# Fitting a nanobody to small nuclear ribonucleoprotein G

The site on this target, a probable eukaryotic small nuclear ribonucleoprotein G, posed a problem of mixed chemistry. Its strands and loops set hydrophobic side chains beside acidic and basic ones, so a binder had to cover greasy surface without stranding charges away from water. All structures and outcomes described here were predicted by computation, and none was measured.

Target sequence: MTFGKQADPDLTKLLDKKLAIKLNGNRTVHGILRGFDTFMNIALKDTVEVVSPTEKYEIGMVIIRGNSILLMEPLESMAYVPKTE

Starting nanobody: QVKLQESGGGLVQPGESLTLSCAVSVRLSSFVVLGWYRQAPGKQREMVASIMITGGTNYLDSVKGRFTVSRDNTKNTVKLQMNSLKPEDTAIYYCNANKAEGRSSYDYWGQGTQVTVSS

The predicted pose of the binder on its target:
Amino acid sequence: MTFGKQADPDLTKLLDKKLAIKLNGNRTVHGILRGFDTFMNIALKDTVEVVSPTEKYEIGMVIIRGNSILLMEPLESMAYVPKTE
Amino acid sequence: QVKLQESGGGLVQPGESLTLSCAVSVRLSSFVVLGWYRQAPGKQREMVASIMITGGTNYLDSVKGRFTVSRDNTKNTVKLQMNSLKPEDTAIYYCNANKAEGRSSYDYWGQGTQVTVSS
Repeated sequence: MTFGKQADPDLTKLLDKKLAIKLNGNRTVHGILRGFDTFMNIALKDTVEVVSPTEKYEIGMVIIRGNSILLMEPLESMAYVPKTE
Repeated sequence: QVKLQESGGGLVQPGESLTLSCAVSVRLSSFVVLGWYRQAPGKQREMVASIMITGGTNYLDSVKGRFTVSRDNTKNTVKLQMNSLKPEDTAIYYCNANKAEGRSSYDYWGQGTQVTVSS
């Protein structure tokens, strides 16, 4: 585990992009980045918590605290599967 | 019940300034993100500036340093100060507010105000 190597990703280029965010506790959310601050707190819209490939929960508009974020990356070549009921 | 009303648009010369204002019908603290989008003819709508409830601000690269977004919680207004305006800033500018709505997010939009920068 390398601390500080991901301390300053260029979040400006990720605005309005769909991201996958890995959180502490082995949790994953996907959402559209709508804002961030200097503490890496981020605002996500249309956010989905992904428990497994077949178990996903819509959680809406959320702020994710920067200290809870382990990894973030754009959902690049993702063919979005329609939301499951 | 949530209404956004923009004002302050107009016709200006390059290099001039305008201040856009957005009156919001409810307390600004109801929203996670407030901001401004614009859409020029034949182009997609793009984010210009935003301000998070935490105070963080973000800007489109081409307006950074020239535009400033701010909010006045006592007047329930969001403002966009636009300095050093250029012809490429010509667009309809929309106020936008994002709120949590149960299990989804919801965008509220104003009707837009025209900004035209001509020589």

Residues are numbered sequentially along each chain, not by an antibody scheme. At the start, the binder's CDR1 lay against target Arg34, Met61 and Ile63, CDR2 covered the region around target Phe36, and CDR3 met target Arg34, Lys45, Asp46 and Met61. Every mutation was made in the binder.

## Step 1. Positions 33 and 105

With methionine in place of Val33 and isoleucine in place of Ser105, the predicted interface was plausibly less stable. Val33 had rested against target Arg34 and Met61, and Ser105 had hydrogen-bonded to target Asp46. The variant could not be placed reliably, perhaps because of added bulk or the missing hydroxyl. The starting design remained the running best.

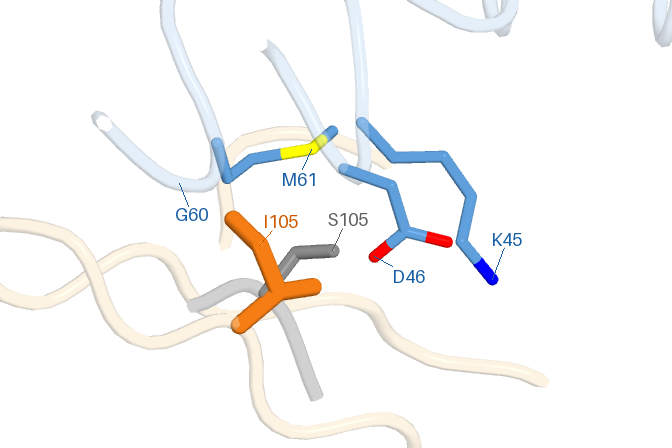
Isoleucine (orange) in place of Ser105 (gray), overlaid on the earlier pose, with target Lys45, Asp46, Gly60 and Met61 (blue). In every panel, a dashed line is a polar contact in that particular model; only those that persist from model to model count as bonds in the text.

## Step 2. Position 53

Tryptophan in place of Ile53 was predicted to be unfavorable. This CDR2 isoleucine had only grazed target Ile63, yet its replacement left no dependable binding geometry. The indole may have been too large for the space, and it was not kept.

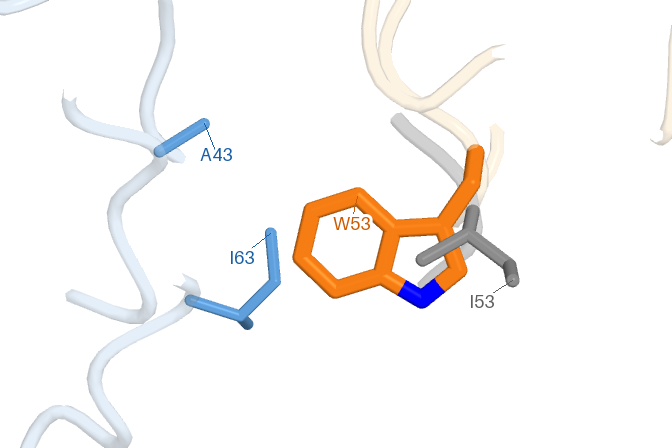
Tryptophan in place of Ile53, with target Ala43 and Ile63.

## Step 3. Position 107

The computed binding call for tyrosine in place of Asp107 was a loss. The CDR3 aspartate had formed salt bridges with target Arg34 and Lys45. A neutral ring cannot supply that charge pairing, which may explain why the variant had no trustworthy pose.

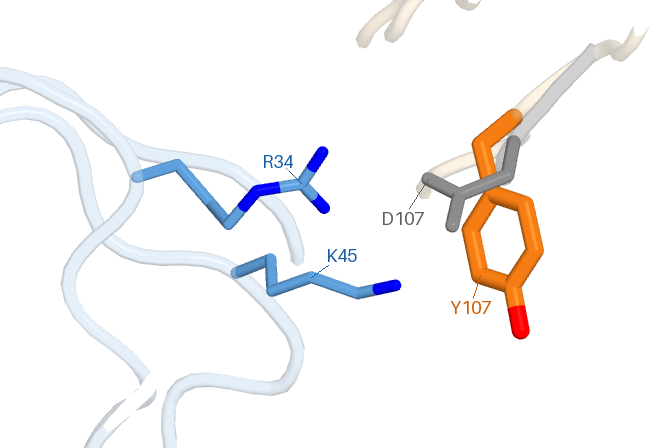
Tyrosine in place of Asp107, overlaid on the earlier pose, with target Arg34 and Lys45.

## Step 4. Positions 54 and 107

After tyrosine in place of Thr54 and glutamine in place of Asp107, the modelled interface was plausibly less stable. Thr54 had hydrogen-bonded to target Asp37, and the new contacts were uncertain. Removing the charge at 107 was again a possible cause, though bulk at 54 could have contributed.

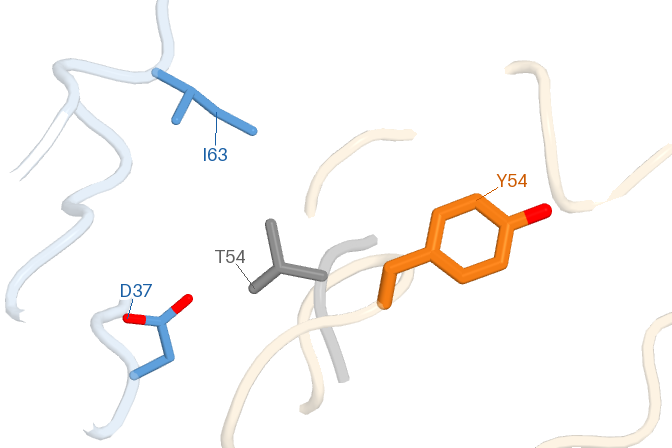
Tyrosine in place of Thr54, overlaid on the earlier pose, with target Asp37 and Ile63.

## Step 5. Position 98

Aspartate in place of Asn98 was predicted to be strongly favorable. This CDR3 residue kept its contact with target Met61, while its hydrogen bond to target Arg34 became a salt bridge. Binder Asp107 gave up its own bridge to that arginine and settled against target Lys45. Adding charge with almost no change of shape probably gave the arginine a better-placed partner. This variant became the running best.

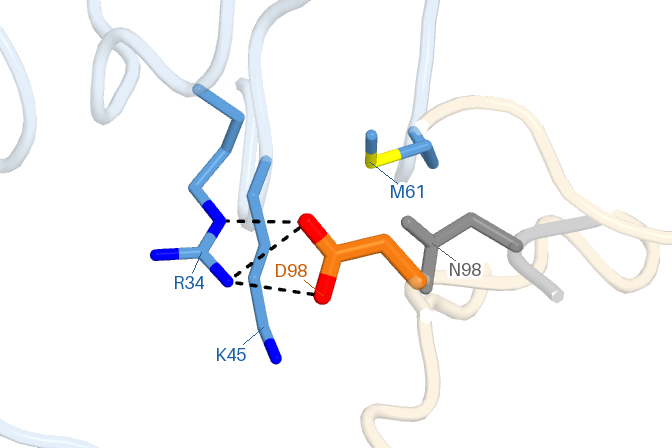
Aspartate in place of Asn98, with target Arg34, Lys45 and Met61.

## Step 6. Positions 54 and 102

The predicted binding call for aspartate in place of Thr54 and leucine in place of Gly102 was a loss. The hydrogen bond to target Asp37 gave way to a close, probably repulsive, pair of acids. Gly102 had brushed target Ile59, whereas leucine found no lasting partner, and binder Arg103 lost its backbone hydrogen bond to target Gly60. New contacts with target Pro82 and Lys83 evidently did not compensate.

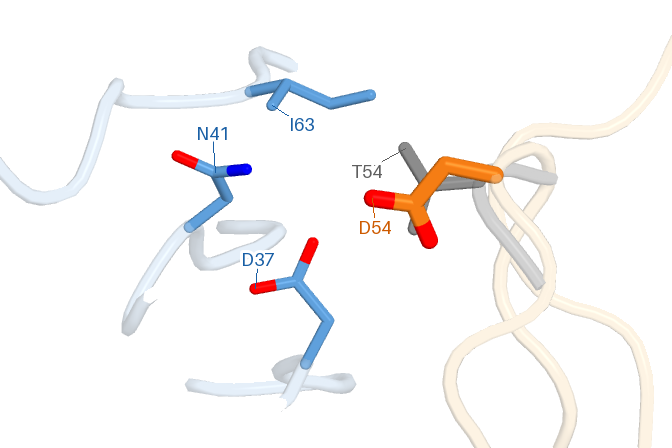
Aspartate in place of Thr54, with target Asp37, Asn41 and Ile63.

## Step 7. Positions 54 and 98

With serine in place of Thr54 and asparagine in place of Asp98, the predicted interface was plausibly far less stable. No reliable arrangement emerged. Giving up the salt bridge to target Arg34 was the likely cause in light of step 5, although serine's effect beside target Asp37 was not isolated.

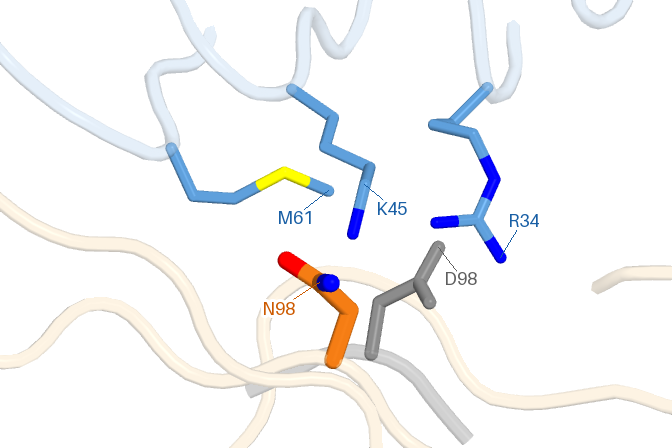
Asparagine in place of Asp98, with target Arg34, Lys45 and Met61.

## Step 8. Positions 58 and 107

Serine in place of Asn58 together with glutamate in place of Asp107 was computed to be favorable. Serine preserved the packing and backbone hydrogen bond with target Phe36. Glutamate lost aspartate's hydrogen bond to target Tyr80 but bridged both target Arg34 and Lys45, plausibly through its longer reach.

Elsewhere, binder Met52 gained contact with target Asp37 and Asn41, binder Asp98 nestled against target Arg34, and binder Thr54 lost its hydrogen bond. Neither mutation could be credited alone, and both entered the running best.

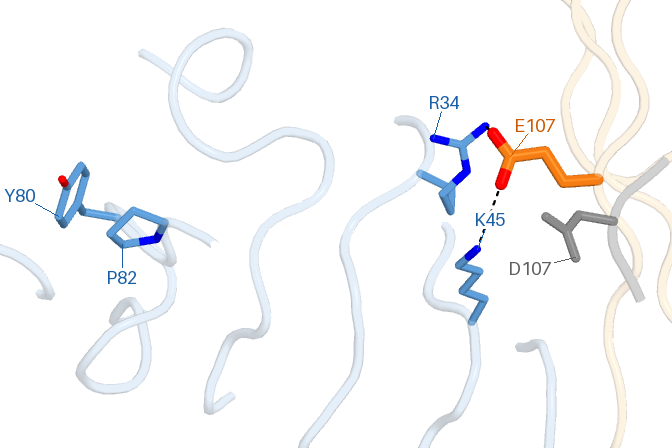
Glutamate in place of Asp107, with target Arg34, Lys45, Tyr80 and Pro82.

## Step 9. Positions 57 and 105

For arginine in place of Thr57 and glutamate in place of Ser105, the modelled binding call was a loss. Position 57 stayed at the fringe of the interface. Ser105 had leaned on target Met61, and glutamate added packing with target Lys45 and Gly60, plus hydrogen bonds to the target backbone. It also brought its charge near target Asp46, a repulsion that may have outweighed those additions.

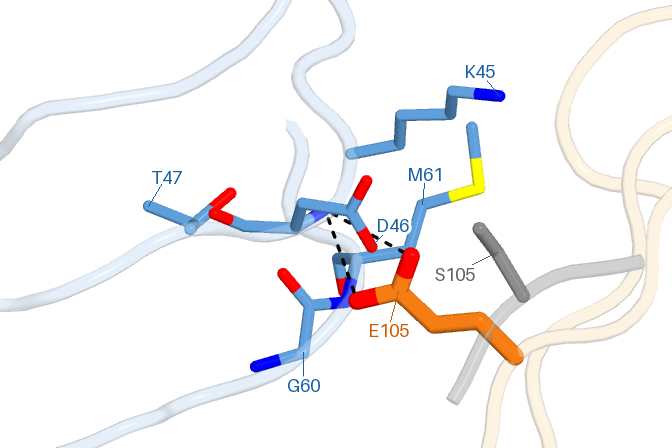
Glutamate in place of Ser105, with target Lys45, Asp46, Gly60 and Met61.

## Step 10. Positions 52 and 58

After phenylalanine in place of Met52 and asparagine in place of Ser58, the computed interface was plausibly much less stable. Phenylalanine retained methionine's partners and added target Ala43, asparagine held target Phe36 as serine had, and binder Thr54 regained its bond to target Asp37. These contacts did not explain the drop, though a rigid ring might fit less comfortably than a flexible chain.

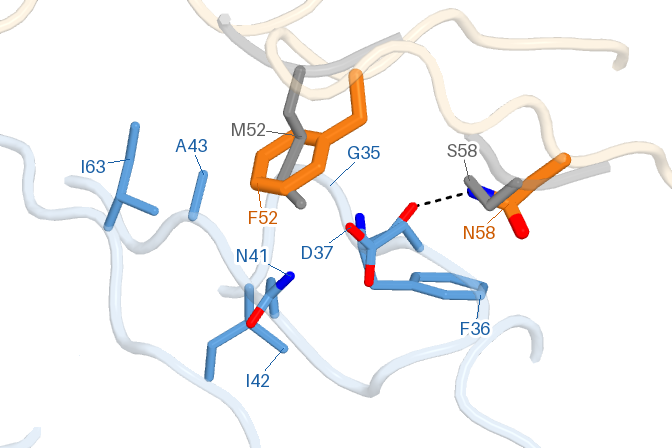
Phenylalanine in place of Met52 and asparagine in place of Ser58, with target Gly35, Phe36, Asp37, Asn41, Ile42 and Ala43.

## Step 11. Positions 57 and 100

Leucine in place of Thr57 with tryptophan in place of Ala100 was predicted to be strongly unfavorable. Like threonine, leucine only skimmed target Phe36 and Asp37. Tryptophan kept alanine's contact with target Met61 and extended to target Ile63. Nothing in the contacts accounted for so large a loss.

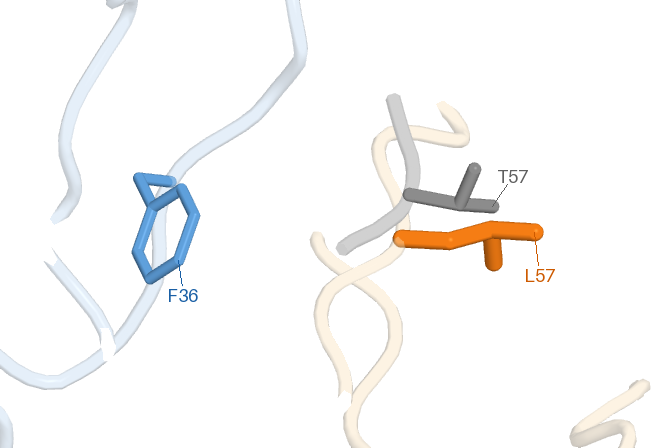
Leucine in place of Thr57, with target Phe36.

## Step 12. Positions 33 and 98

The computed binding call for glycine in place of Val33 and glutamine in place of Asp98 was a large loss. Valine had covered target Arg34 and Gly35, and aspartate had paired with the same arginine. Removing packing and charge together probably undermined this patch, and the binder's position became uncertain.

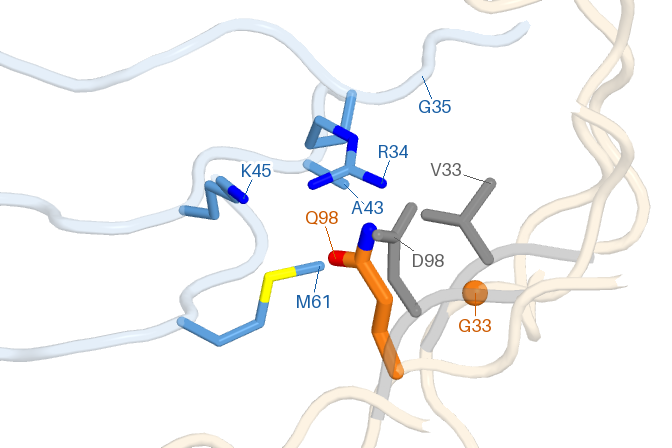
Glutamine in place of Asp98 and glycine in place of Val33, with target Arg34, Gly35, Lys45 and Met61.

## Step 13. Positions 54 and 99

With isoleucine in place of Thr54 and arginine in place of Lys99, the predicted interface was plausibly more stable. Threonine had by then only a glancing contact with target Ile63, whereas isoleucine sat against both that residue and target Asn41. Neither side chain at 99 engaged the target steadily. Better nonpolar packing at 54 was thus the likelier explanation, though it was not tested alone. Both mutations joined the running best.

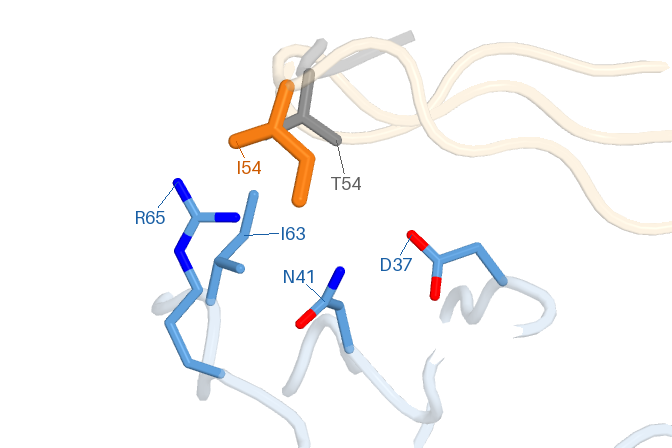
Isoleucine in place of Thr54, with target Asp37, Asn41, Ile63 and Arg65.

## Step 14. Position 31

Leucine in place of Phe31 had essentially no predicted effect. Neither residue at this CDR1 position made a persistent target contact, which probably explains the tolerance. The running best kept phenylalanine.

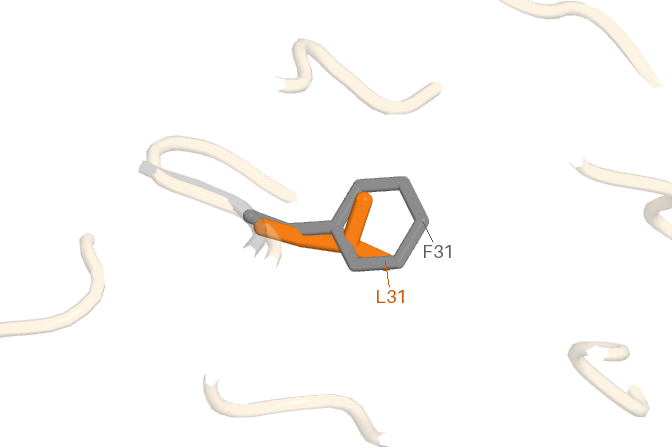
Leucine in place of Phe31, with no target residue near enough to draw.

## Step 15. Positions 54 and 98

For threonine in place of Ile54 and asparagine in place of Asp98, the predicted binding call was a large loss. Position 54 lost contact with target Asn41 and scarcely reached target Ile63, while the salt bridge from 98 to target Arg34 reverted to a hydrogen bond. Both changes may have contributed, and neither was kept.

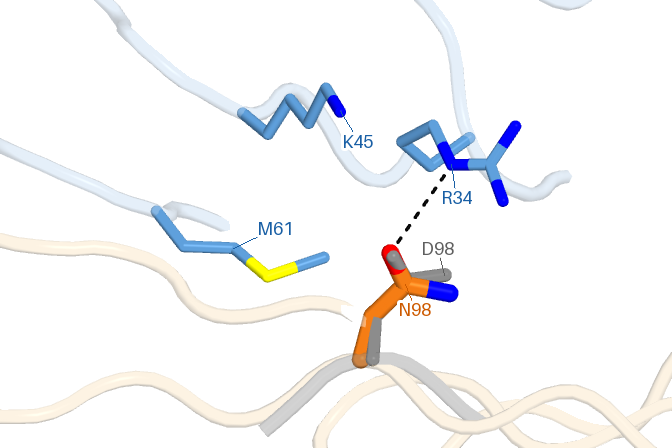
Asparagine in place of Asp98, with target Arg34, Lys45 and Met61.

## Step 16. Position 34

With serine in place of the binder's Leu34, the modelled interface was plausibly as stable as before. This CDR1 position had no sustained contact with the target in either form, and the running best retained leucine.

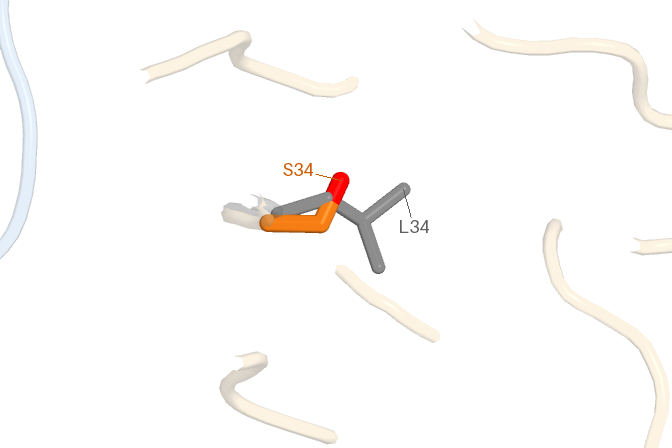
Serine in place of binder Leu34, with no target residue near enough to draw.

## The resulting design

The best design came from step 13 and was predicted to be far better than the start, with a confidently modelled interface. It carried the new residues Ile54, Ser58, Asp98, Arg99 and Glu107.

Final sequence: QVKLQESGGGLVQPGESLTLSCAVSVRLSSFVVLGWYRQAPGKQREMVASIMIIGGTSYLDSVKGRFTVSRDNTKNTVKLQMNSLKPEDTAIYYCNADRAEGRSSYEYWGQGTQVTVSS

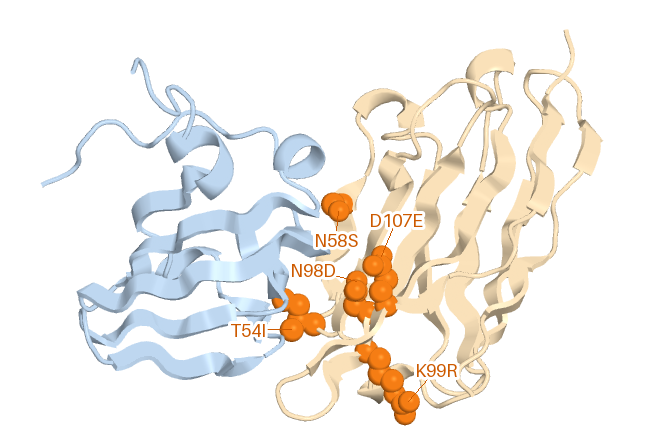
The final complex, with the target pale blue, the binder pale orange and side chains that differ from the start as orange spheres.

## What this target wants from a binder

Above all, the predictions favored acidic partners for target Arg34. Binder Asp98 had the clearest support, with Glu107 adding a salt bridge and Asn96 a hydrogen bond.

Around that center, they favored moderately sized nonpolar side chains: binder Val32 against target Met61 and Ile63, binder Val33 and Met52 around target Gly35, binder Met47 beside target Leu15, and binder Ile54 against target Asn41 and Ile63. Small serines sufficed at binder positions 58 and 105, facing target Phe36 and Met61 respectively.

The predictions disfavored variants that neutralized binder position 98 or 107, put acids beside target Asp37 or Asp46, or introduced aromatic rings at binder positions 52, 53, 54 or 100, although most of those mutations were tested only in pairs. Matching charge and size appeared to matter more than simply adding contacts.